Biochemist: What is the target, and where does the binder sit?

Structural biologist: It is the sugar lactone lactonase YvrE from Rhizobium, possibly just one domain. The site combines largely hydrophobic strands with neighboring loops. Every structure and outcome here is computed; nothing is measured.

Biochemist: The target sequence is: MPRDHRFNDGKVSPERRLWGGTIDTSDHPSETAGLYKLDDNNLELVESGYENANGKAWSADGTIMYYADTARSTIWQYDYDPQSGKLSGKREFVTVDNGNPDGLCADDRKRVYAAISGGARIDVFEPDGQRIAVVALPVPNPKSCTFAPG

The starting minibinder, 66 residues long, is: RRVRTNDVEVDSDDDDYEYEADDGARDRNRGNHVELETPDFILEVEIVDYDEDDGTYTLRLRVIDR

Predicted structure:
């Protein structure tokens, strides 16, 4: 991991691997931040080319990983193998307007919840990318979201 | 925030006669709480933190299936 980068926004996958990203803390940030996973103290770069590595969520069955590319206003989806922690089949899940996706959650009914920073809302999606709900918020820049216990 | 306008009464934000709609979608804002009810689920959102360094907010969600 480069010296100018910090590991941030860690999230644990369903099979208990820690995933996170880096952010370039240099004076002149570039798209060198990456998506990392930690597997038995082995930090592995999975994908680079991001300005920041933000929201991550897995489907409840552990077969899909969602990843928010905040700078490109896109949520990517990948096939996920929980046995190996490998990603494959990267493809667009959705592109959003009027804001940028940041924090992500997925529930056990396969709905995906995206905090839309600069859009004062949460978008709710079905697994096929159809937006089925929009929750207007009284705050402009929602960044992260997690499910409450219970 | 109110989605439905008041066809019965004017929805004025600082007036005492604010109209609430009861069509199965309910917007309840108690400080930093927002609730959306749909036919399939209820989504409760709490705004639990503000980061003044970057101007962003942290949310906590609860989903109740119907």
């Amino acid at each position: 991991m480069p010296r100018d980068h910090r590991f941030n926004d860690g999230k644990v996958s369903p099979e208990r691997r820690l995933w996170g990203g880096t952010i370039d803390t240099s004076d002149h940030p570039s798209e060198t931040a990456g998506l990392y996973k930690l597997d038995d103290n082995n930090l592995e770069l999975v994908e680079s080319g991001y300005e920041n590595a933000n929201g991550k969520a897995w489907s409840a069955d552990g077969t899909i990983m969602y990843y928010a590319d905040t700078a490109r206003s896109t949520i990517w989806q990948y096939d996920y193998d929980p046995q190996s922690g490998k990603l494959s089949g990267k493809r667009e899940f959705v592109t959003v307007d009027n804001g940028n996706p940041d924090g992500l959650c997925a529930d056990d009914r396969k709905r995906v919840y995206a905090a839309i920073s600069g859009g004062a809302r949460i978008d709710v999606f079905e697994p096929d990318g159809q937006r089925i709900a929009v929750v207007a918020l009284p705050v402009p820049n929602p960044k992260s979201c997690t499910f409450a216990p219970g | 925030r109110r989605v439905r306008t008041n066809d019965v009464e004017v929805d004025s934000d600082d007036d005492d006669y604010e109209y609430e709609a009861d069509d199965g979608a309910r917007d309840r804002n108690r400080g930093n709480h927002v609730e959306l009810e749909t036919p399939d689920f209820i989504l409760e959102v709490e705004i639990v933190d503000y980061d003044e360094d970057d101007g962003t907010y942290t949310l906590r969600l609860r989903v109740i299936d119907r």

How do they meet?

Structural biologist: Binder Y57, L59 and L61 pair their backbones with the target stretch from N141 to A148. Their side chains, with binder V34, L43, V45 and I47, cover target Y113, I122, L137 to P140, C145 and F147. Binder D54 and D65 add salt bridges.

Biochemist: What does E20T do?

Structural biologist: It is predicted to be harmless, with no benefit. The pose shifts, but neither side chain steadily contacts the target. The start remains the running best.

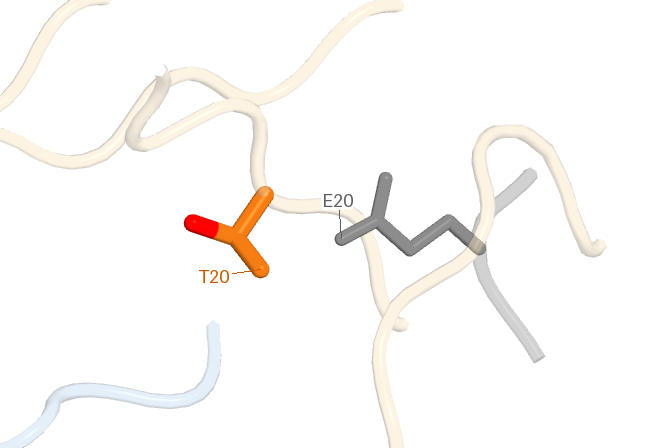
E20T, with the old binder laid onto the new pose, the old side chain gray and the new orange; target residues, blue when shown, are too distant to draw. Each close-up shows one of several predicted models, with close polar atoms joined by dashes; the discussion ignores those that don't recur across predictions.

Biochemist: And S12L?

Structural biologist: It is expected to make little difference and is not kept. This binder loop position has no lasting target contact as serine or leucine.

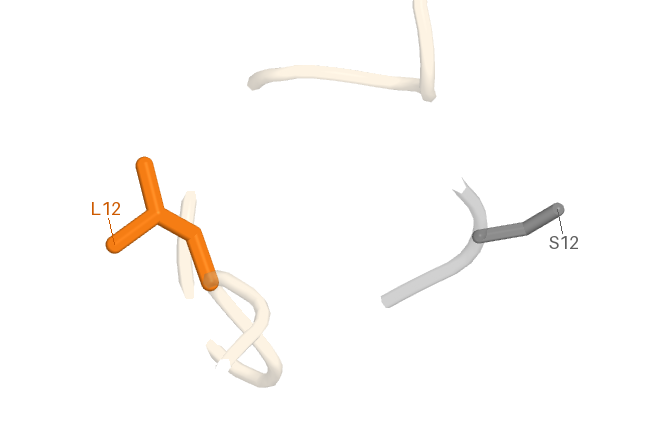
S12L, with the old binder laid onto the new pose and no target residue in range.

Biochemist: How does R1F+Y57N+L61A fare?

Structural biologist: This mutant is expected to hurt, and it cannot be placed reliably. Binder Y57 originally covers target V139 and P140, and binder L61 meets target Y113, C145 and F147, while binder R1 has no steady partner. Lost hydrophobic packing is plausible, though no mutation is isolated.

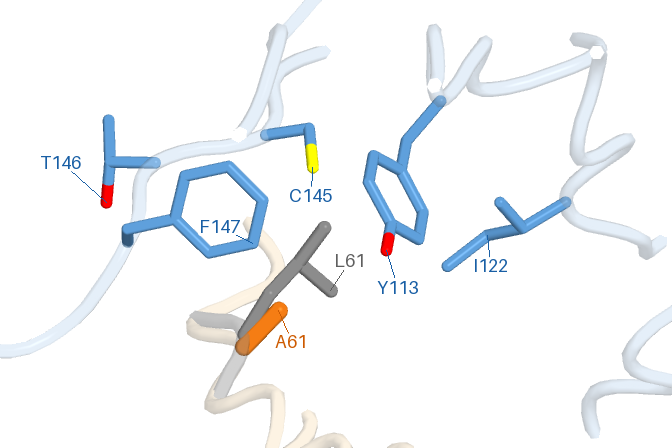
L61A with target Y113, I122, C145, T146 and F147.

Biochemist: What about F41L+I47S+R62E?

Structural biologist: It is predicted to be harmful, leaving the pose uncertain. Beforehand, binder F41 rests against target R111, binder I47 against target P138 and V139, and binder R62 grazes target A148 and P149. Serine probably suits the nonpolar loop poorly, but any of these mutations could contribute.

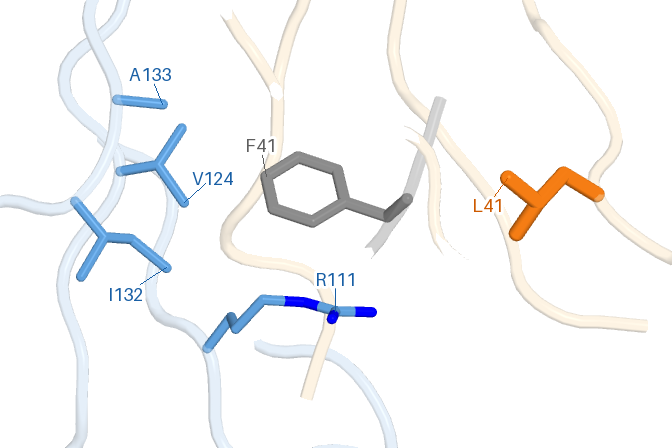
F41L, laid onto the earlier pose, with target R111, V124, I132 and A133.

Biochemist: And V34A+L43R+T58S?

Structural biologist: The combination is predicted to be harmless, but is not kept. Binder positions 34 and 43 release target P138 and Y113, while serine preserves the hydrogen bond to target S144. The pose shifts, breaking the salt bridge to target K143 but bringing binder V3 onto target L137 and P138, which may compensate.

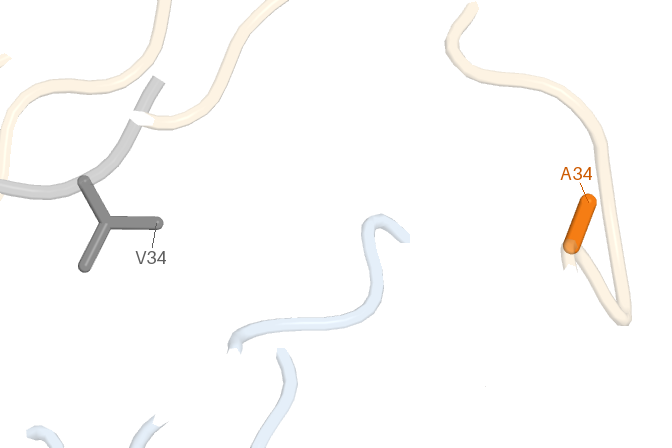
V34A, with the old binder laid onto the new pose and no target residue nearby.

Biochemist: What happens with T56S?

Structural biologist: It is expected neither to help nor to hurt, so the start stands. Without threonine's methyl group, the residue stops packing against target N141 but still meets K143.

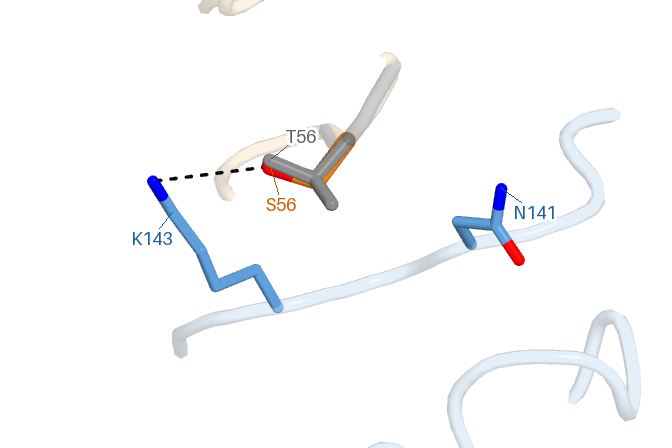
T56S with target N141 and K143.

Biochemist: How about S12L+N29R+L36Y?

Structural biologist: This is expected to help, and becomes the running best. Binder R29 reaches target P138, where asparagine had no steady contact, and binder L12 brushes it. Binder Y36 keeps leucine's contact with target V135 and adds A133, although binder V63 leaves target F147. Since S12L alone is neutral, broader coverage by the larger arginine or tyrosine is the likelier cause.

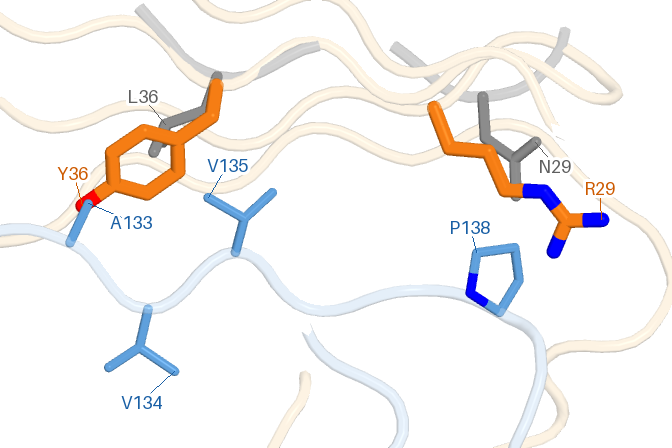
L36Y and N29R with target A133, V134, V135 and P138.

Biochemist: What does V34A+F41W+T58L do?

Structural biologist: It is predicted to be very harmful, with no dependable pose. In the running best, binder V34 meets target P138, binder F41 lies against target R111 and I132, and binder T58 hydrogen-bonds to target S144. V34A is tolerated in an earlier combination, so tryptophan's bulk or the lost hydroxyl may matter more.

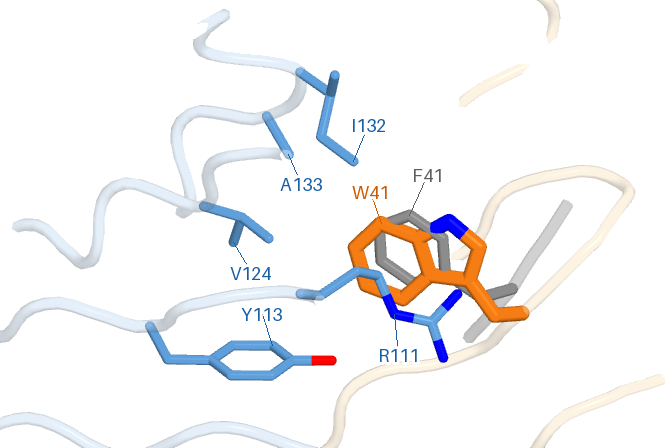
F41W with target R111, Y113, V124, I132 and A133.

Biochemist: And D27L?

Structural biologist: It is expected to help greatly, and joins the running best. Aspartate has no steady contact, whereas leucine lightly touches target V135 and A136. Binder V3 also settles against target A136, and binder T5 hydrogen-bonds to the target backbone at V134 and A136, though binder L43 loses target V135. Removing a charge beside this nonpolar strand may let the binder's first strand close in.

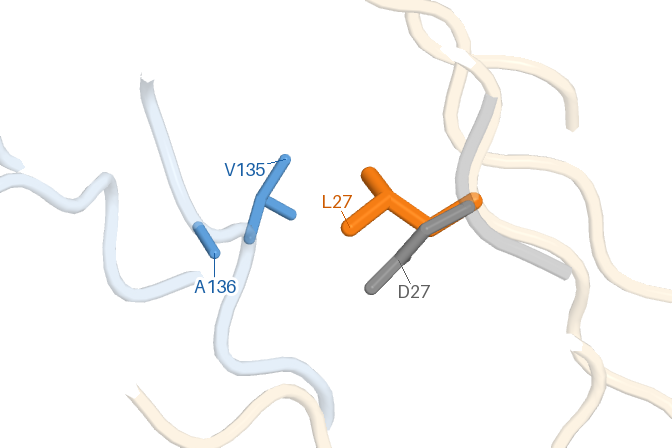
D27L with target V135 and A136.

Biochemist: What about A21L?

Structural biologist: It is predicted to be helpful and is carried forward. Neither residue steadily touches the target, and binder N6 loses a hydrogen bond to the backbone of target V134, so the contacts do not explain the gain.

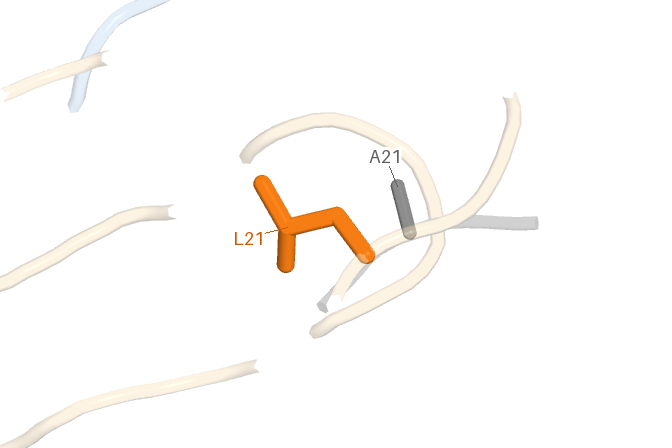
A21L, with no target residue close enough to draw.

Biochemist: How does D14E+A25S+T56S fare?

Structural biologist: Together they are expected to hurt, and are dropped. Binder positions 14 and 25 stay off the interface, 56 keeps target K143, and binder L12 gains packing on target P138. These contacts offer no explanation, and T56S alone is neutral in the starting design.

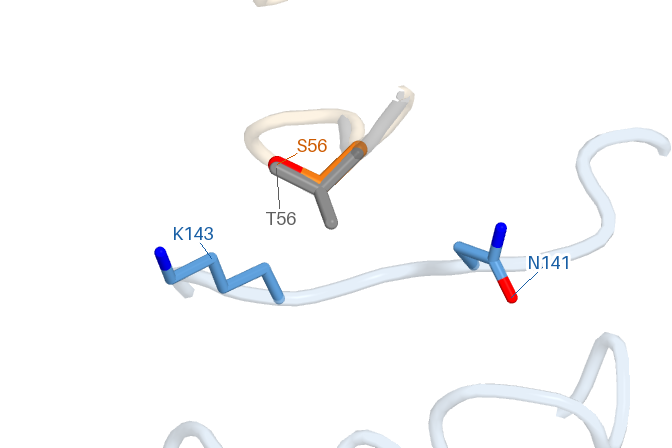
T56S with target N141 and K143.

Biochemist: And G55E?

Structural biologist: This mutation is predicted to be harmless, leaving the running best unchanged. The hydrogen bond to target N141 uses the binder's backbone and survives, although binder D54 loses its salt bridge with target K143.

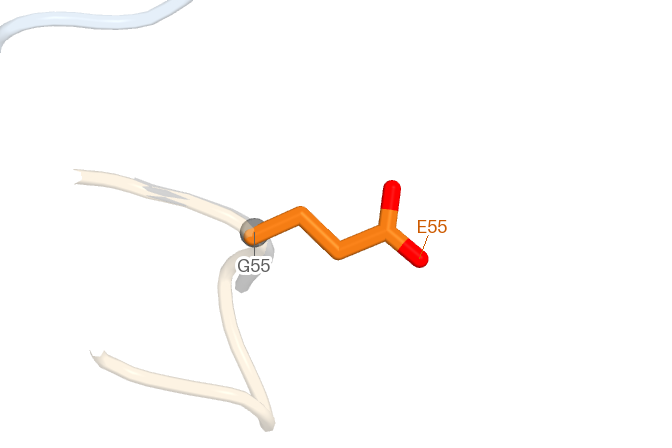
G55E, with no target residue near enough to show.

Biochemist: What happens with R1T+L59F+R60L?

Structural biologist: It is expected to hurt badly. Binder position 1 loses its hydrogen bond to the backbone of target G118. Binder F59 keeps the strand pairing but trades target I122 for V139, and binder L60 only skims target T146 and A148, where arginine rested on A148. Binder V3's packing and T5's hydrogen bond at target A136 also vanish. Phenylalanine may fit poorly, but its effect cannot be separated from the others.

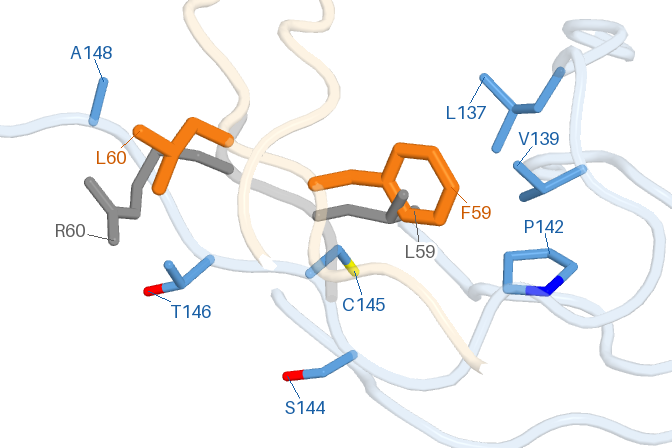
L59F and R60L with target L137, V139, P142, S144, C145, T146 and A148.

Biochemist: How about V3A+R4L+L43R?

Structural biologist: This mutant is predicted to be very harmful, and its placement is unreliable. Previously, binder V3 contacts target R121 and A136, binder R4 grazes target V134, and binder L43 meets target Y113. L43R is tolerated in the earlier, shifted pose, where V3 gains contacts, so changing the first strand too may remove that fallback.

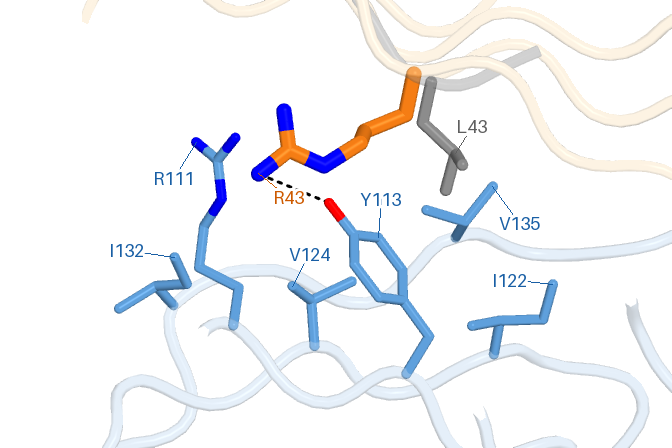
L43R with target R111, Y113, I122, V124, I132 and V135.

Biochemist: What does R60D do?

Structural biologist: It is expected to hurt, and is not kept. Aspartate retains contact with target A148 and adds a hydrogen bond to T146. Packing grows elsewhere, but binder T5 loses its hydrogen bond to target A136. That loss, or aspartate's poor fit in strands, may outweigh the additions.

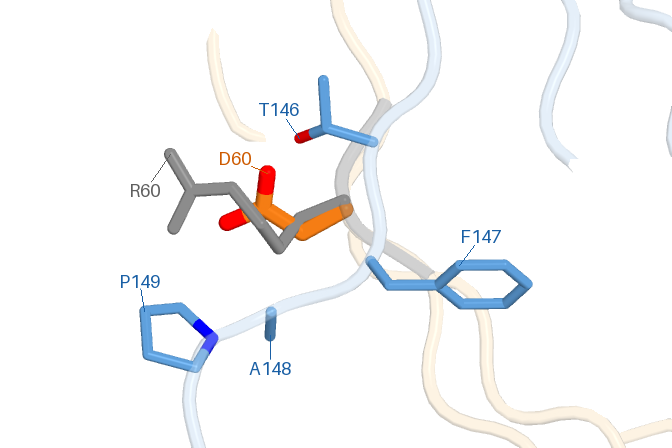
R60D with target T146, F147, A148 and P149.

Biochemist: And D15E?

Structural biologist: It is predicted to be harmless and is not adopted. This binder loop residue keeps its charge and still lacks a steady target contact.

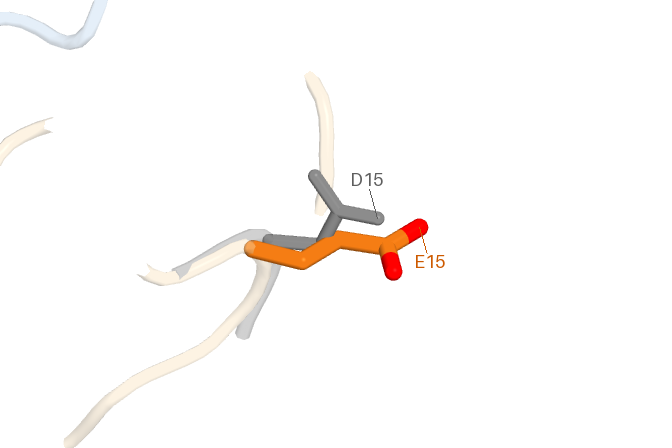
D15E, with no target residue in range.

Biochemist: Which design is best overall?

Structural biologist: The one carrying S12L+A21L+D27L+N29R+L36Y, predicted to be far better than the start, with a confidently modelled interface: RRVRTNDVEVDLDDDDYEYELDDGARLRRRGNHVEYETPDFILEVEIVDYDEDDGTYTLRLRVIDR

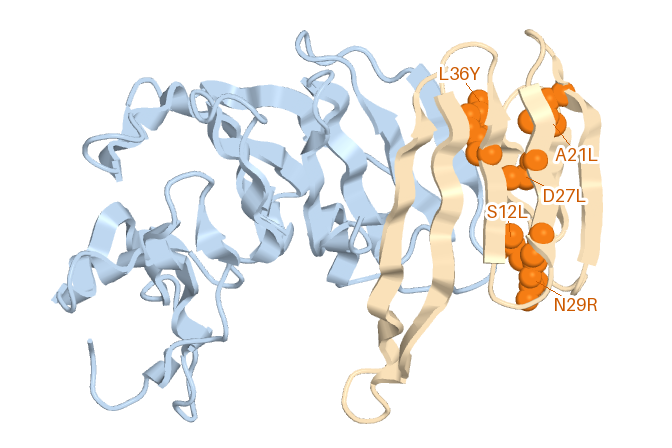
The final complex, with the target pale blue, the binder pale orange and the mutated side chains as orange spheres.

Biochemist: What does this target want from a binder?

Structural biologist: The predictions favor a paired binder strand with hydrophobic Y57, L59 and L61, supported by nonpolar V45 and I47 over target I122 and L137 to V139. Along target A133 to P138, they favor binder leucine over aspartate at 27, with V3 packing and T5 donating or accepting backbone hydrogen bonds. Larger side chains at binder 29 and 36 are favored in combination, and leucine at 21 for reasons the contacts leave open.

They disfavor aspartate at binder 60, and combinations that shrink binder V3, I47, Y57 or L61 or enlarge F41 or L59, although individual blame there remains uncertain.